The surface to be covered on this target, a DUF1036 domain-containing protein from Planctomycetaceae, combines strands bearing aromatic side chains with loops rich in charged residues.

The target's sequence: MTLRCLSTSLLFTLLLTATAVAQEMTPYSFKNQTSTSVWVAVGFNENGNFVSSGWFEVKPNATLTGFGTYDGVVYYSAFAWDGQKRTAKWGGNDKRVFVEDPSEGFRLVESETRTGGKIKKVGMKKVKITQSGQSIVLR

The starting antibody Fv: VH: EVQLQQSGPELVKPGASVKMSCKASGYTFTGSFMHWVKQKPGQGLEWIGYINVYTGNTKYNEKFKGKATLTSDKSSSTAYMELSSLTSEDSAVYYCARDYPMEYWGQGTLVTVSA VL: DIVMTQSPATLSVTPGDRVSLSCRASQSYDLSVHWYRQKSHESPRLLIKYDSTLDSGIPSRFSGSGSGSDFTLSINSVEPEDVGVYYCQNSYYSPYTFGSGTKLEIK

Numbering runs sequentially along each chain. Binder residues are marked VH or VL, and unmarked ones belong to the target. Every structure and outcome here is a computed view of the interface, and none has been measured.

## Variant 1

What happens when VH F29E and VH D99R put new charges into CDR-H1 and CDR-H3? The variant scores below the starting design, which remains the working design. Neither can be placed reliably on the target, so contacts cannot explain the difference.

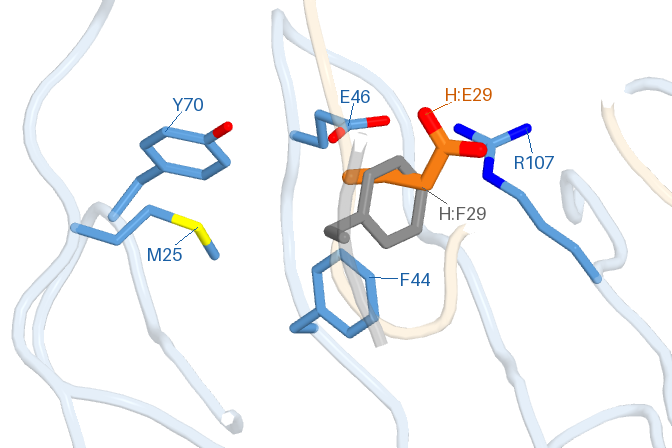
VH F29E, with the old side chain gray, the new one orange, and target M25, F44, E46, Y70 and R107 blue. Each close-up shows one of several predicted models, with close polar atoms joined by dashes; the text goes by what most predictions agree on, which may be fewer bonds.

## Variant 2

How do two conservative replacements fare, VH Y27F in CDR-H1 and VL K49R in the framework? They are expected to reduce affinity and are dropped. One removes a hydroxyl and the other preserves a positive charge, but the binder's placement is still too uncertain to suggest a cause.

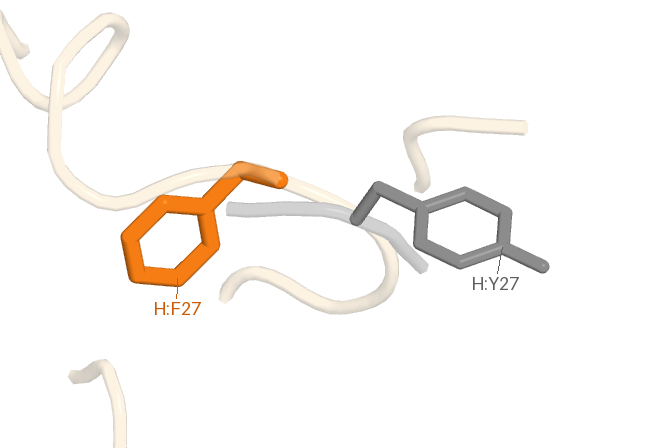
VH Y27F, with the old binder laid onto the new pose and no target residue close enough to draw.

## Variant 3

What comes of VH T30M in CDR-H1 with VL Y96H in CDR-L3? The modelled interface improves, and both enter the working design.

The binder now has a definite position. The flexible, nonpolar VH M30 lies against M25, F44, F67 and G68, a largely hydrophobic patch, while VL H96 only grazes E104. Covering that patch plausibly helps, though the two replacements cannot be judged separately.

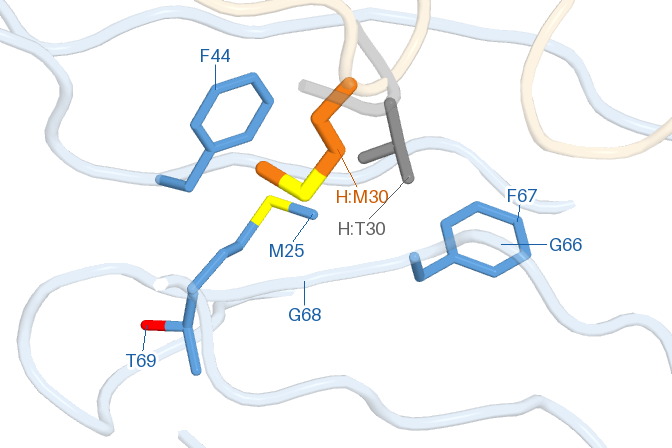
VH T30M beside target M25, F44, F67 and G68.

## Variant 4

What if VH F29M in CDR-H1 and VH T55N in CDR-H2 are added? The pair is predicted to stabilize the complex and is carried forward.

VH F29 has no consistent partner, whereas methionine reaches M25, G66 and F67. VH T55 rests against L64, and the more polar asparagine instead hydrogen-bonds to the backbone of T65. Together these gains appear to outweigh a lost hydrogen bond between VH T28 and Y70.

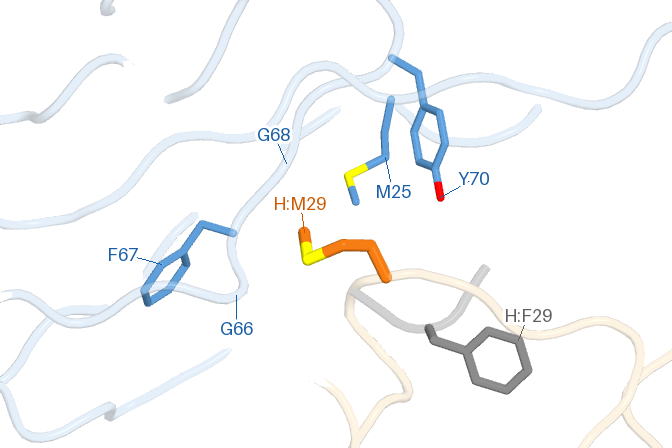
VH F29M with target M25, G66, F67 and Y70.

## Variant 5

How does the complex respond to VH K59Y in CDR-H2 and VH D99E in CDR-H3? The modelled interaction gets much weaker, so neither is kept.

VH K59 forms a salt bridge with E104, which tyrosine can touch but cannot match in charge. Either acid at VH 99 only brushes R107. The binder shifts, giving VH M29 new contacts with F56, L64 and the G66 backbone, but parting VH Y100 from G105 and F106, and VL D30 from K118. The salt bridge may help hold the binder in register.

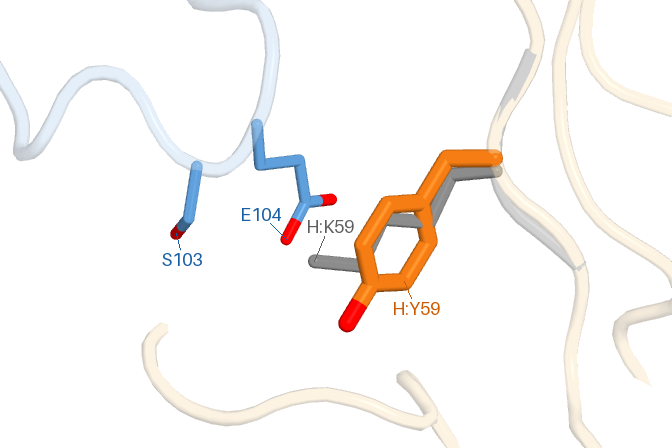
VH K59Y near target S103 and E104, with the old binder laid onto the new pose.

## Variant 6

What follows from VH K59D together with VL Y92R in CDR-L3? The variant scores far below the working design and is set aside.

It has no dependable placement, leaving only the old contacts as clues. Aspartate puts a like charge where lysine pairs with E104. Arginine replaces a tyrosine that lies across E100, D101, P102, S103 and K118 and hydrogen-bonds to the D101 backbone. Either change could be responsible.

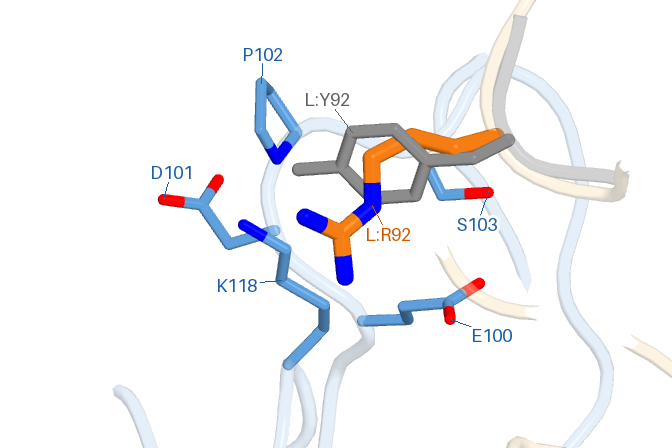
VL Y92R laid onto the earlier pose, beside target E100, D101, P102, S103 and K118.

## Variant 7

What about restoring threonine through VH M30T while making VL Y92F? This is expected to reduce affinity sharply, and the working design stands.

The binder's position becomes uncertain. Threonine is shorter than the methionine touching F44 and F67, and phenylalanine keeps the ring of VL Y92 without its hydroxyl. Losing the hydrogen bond to D101 is a plausible cost, although this pair does not isolate it.

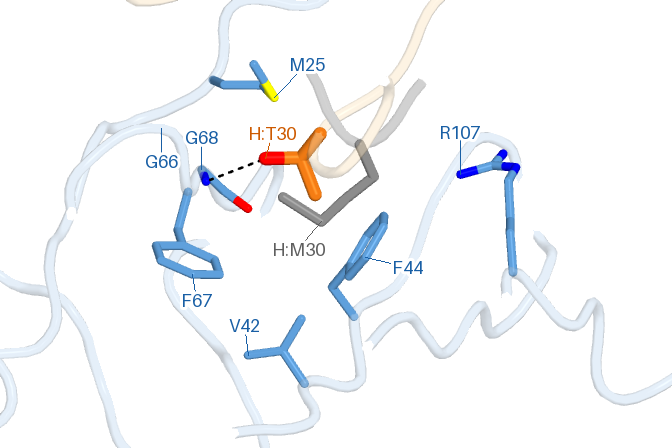
VH M30T among target M25, F44, F67 and G68.

## Variant 8

Where do VH M30A and VL H96D lead? The modelled interface deteriorates badly, and both are discarded.

No clear arrangement emerges. Alanine offers F44 and F67 little surface and has no polar side-chain group to compensate. Aspartate brings negative charge where VL H96 skims E104, so repulsion may also contribute.

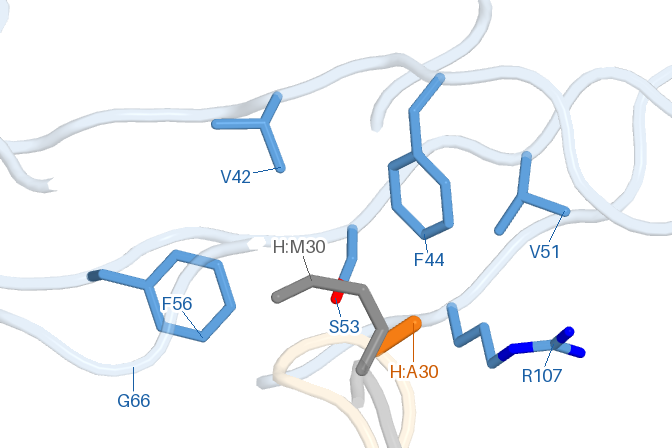
VH M30A with target V42, F44, F56 and G66.

## Variant 9

What is the effect of VH N55F with VH Y100Q in CDR-H3? They are predicted to destabilize the complex greatly and are not retained.

Phenylalanine's side chain cannot reproduce the hydrogen bond from VH N55 to T65. Glutamine lacks the ring of VH Y100, which sits against G105 and F106 while its backbone pairs with that of R107. Both losses may matter, but the variant is too poorly located to reveal new contacts.

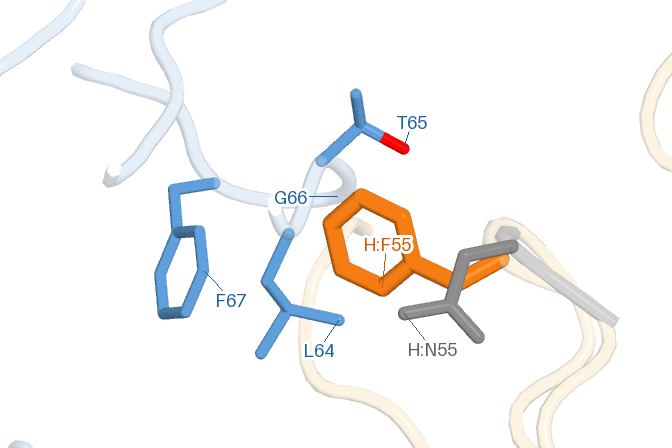
VH N55F laid onto the earlier pose, next to target L64, T65, G66 and F67.

## Variant 10

How does CDR-H1 take VH T28H combined with VH M30T? The modelled interaction gets much stronger, and this becomes the working design.

VH T28 touches only E46, while the broader histidine ring spans M25, F44, E46 and Y70. Threonine at VH 30 preserves the contacts with F44 and F67 and adds a hydrogen bond to the G68 backbone. VH M29 also reaches P27, and the VL S94 backbone bonds to E104. The replacements may cooperate, with the smaller threonine leaving room for histidine. Since VH M30T is tolerated here, suspicion in variant 7 leans toward VL Y92F, though the neighbor at VH 28 differs.

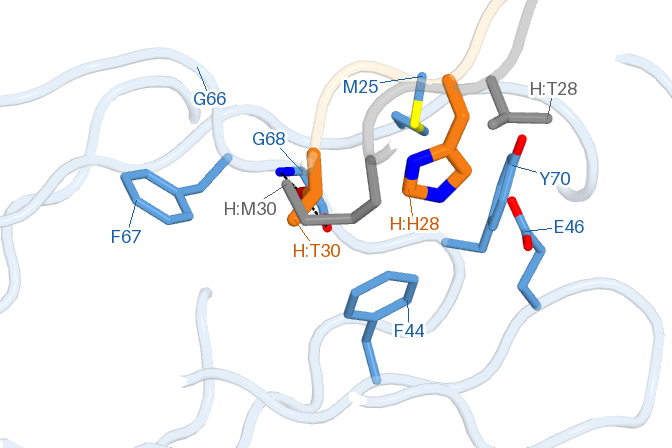
VH T28H and VH M30T with target M25, F44, E46, F67, G68 and Y70.

## Variant 11

What do two methionines, VH T30M and VH Y100M, do now? The variant scores far below the working design, which is unchanged.

VH M30 touches M25, F44 and F67 but gives up the G68 hydrogen bond. VH M100 just grazes G105, without tyrosine's F106 contact or backbone pairing with R107. The binder moves, bringing VH D99 against R107 and taking VH H28 away from F44, E46 and Y70. Both loops seem to lose their fit.

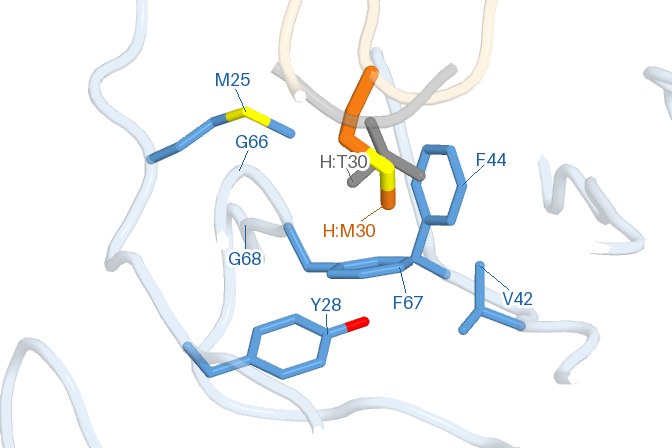
VH T30M near target M25, V42, F44, F67 and G68.

## Variant 12

What results from exchanging two tyrosines through VH Y100L and VL Y92W? The pair is expected to reduce affinity greatly and is left behind.

Leucine keeps only a glancing contact with R107. Tryptophan meets I119 in place of tyrosine's network along E100 to E104. In the shifted complex, VH F33 gains G105 and VH D99 gains R107, but VH M29 loses P27, VL S32 loses E100 and VL Y50 loses F106. Hydrophobic bulk alone apparently cannot stand in for both tyrosines.

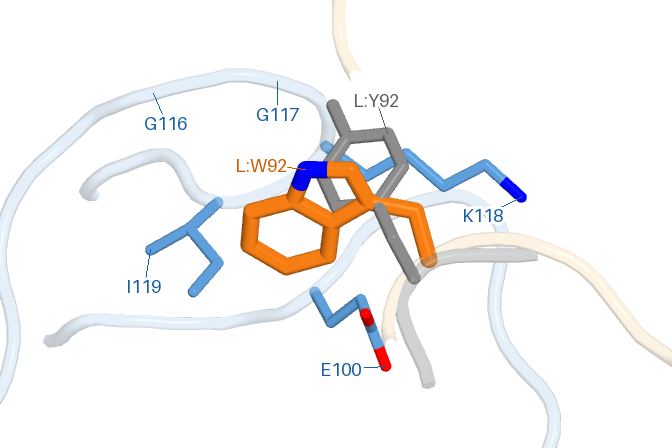
VL Y92W near target E100, K118 and I119, with the old binder laid onto the new pose.

## Variant 13

How do two acids fare, VH N57D in CDR-H2 and VL Y92E? The modelled interface deteriorates severely, and neither is adopted.

The binder no longer settles convincingly. VH N57 has only a marginal contact with L64, so VL Y92E is the likelier cause: it removes a well-packed ring and adds negative charge near E100, D101 and E104.

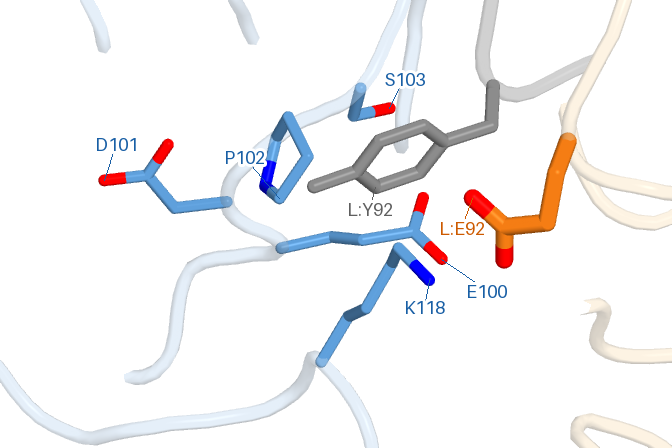
VL Y92E with target E100, D101, P102, S103 and K118.

## Variant 14

What if VH T30M is paired with VL D51E in CDR-L2? This is predicted to destabilize the complex markedly, so the working design stays.

VL D51 hardly reaches G117, and glutamate finds no lasting partner. VH M30 touches only M25, giving up threonine's contacts with F44, F67 and G68. As the binder shifts, VH H28 leaves F44 and E46, and VH M29 leaves P27. Together with variant 11, this suggests that methionine fits poorly at VH 30 once VH H28 is present.

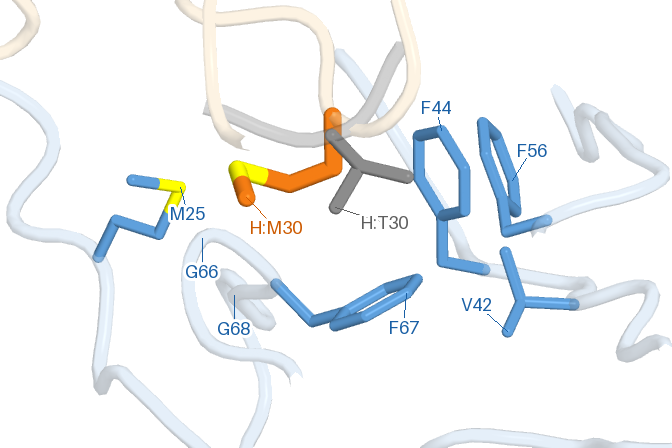
VH T30M alongside target M25, F44, F56, F67 and G68.

## Variant 15

What happens with larger side chains from VL S32F in CDR-L1 and VL Y92W? The modelled interaction gets far weaker, and both are dropped.

Phenylalanine removes the small hydroxyl group with which VL S32 can bond to E100, and tryptophan reshapes the ring lying against that same residue. Crowding is possible, but there is no trustworthy placement to confirm it.

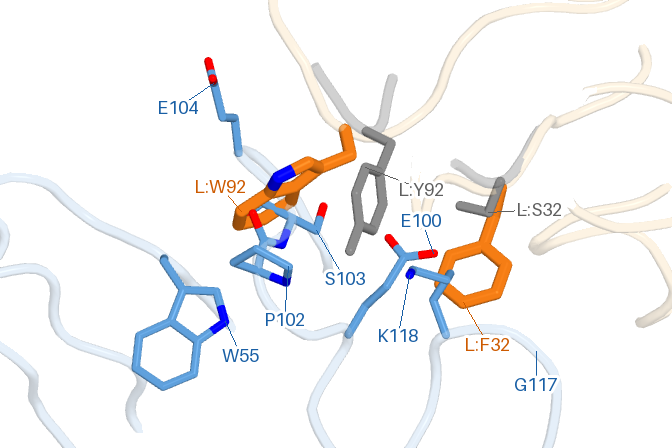
VL S32F and VL Y92W laid onto the earlier pose, near target E100, P102, E104 and K118.

## The resulting design and the target's preferences

The best design overall is variant 10, which scores far above the start. It carries VH T28H, VH F29M, VH T55N and VL Y96H, with the original threonine back at VH 30.

Its sequence: VH: EVQLQQSGPELVKPGASVKMSCKASGYHMTGSFMHWVKQKPGQGLEWIGYINVYNGNTKYNEKFKGKATLTSDKSSSTAYMELSSLTSEDSAVYYCARDYPMEYWGQGTLVTVSA VL: DIVMTQSPATLSVTPGDRVSLSCRASQSYDLSVHWYRQKSHESPRLLIKYDSTLDSGIPSRFSGSGSGSDFTLSINSVEPEDVGVYYCQNSYYSPHTFGSGTKLEIK

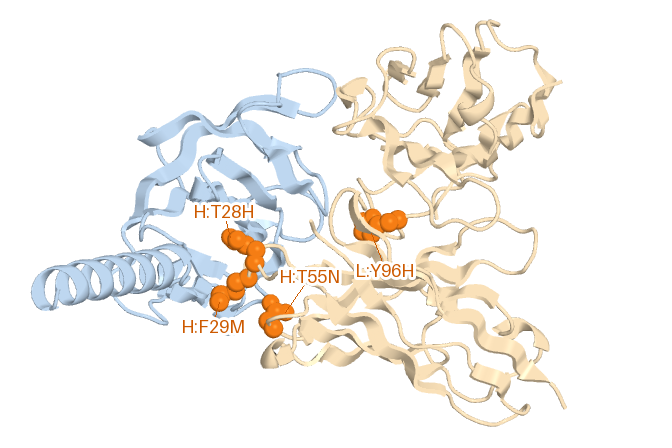
The whole final complex, with the target pale blue, the binder pale orange and side chains that differ from the start as orange spheres.

What does this target want from a binder? Over the patch around M25, F44 and F67, the predictions favor a histidine ring at VH 28, a flexible nonpolar methionine at VH 29 and, beside them, a small hydrogen-bonding threonine at VH 30. Nearby, asparagine at VH 55 suits the T65 backbone.

Along E100 to L108, they favor keeping tyrosines at VH 100, VL 50 and VL 92 and a small hydroxyl at VL 32. Salt bridges complete the modelled interface: VH K59 with E104, VL D30 with K118 and VL K49 with E112.

They disfavor replacing VL Y92 or VH Y100, removing the positive charge at VH 59, adding acids near E100 to E104, and combining VH M30 with VH H28. Because every variant changes two residues, each preference at a single position remains an inference.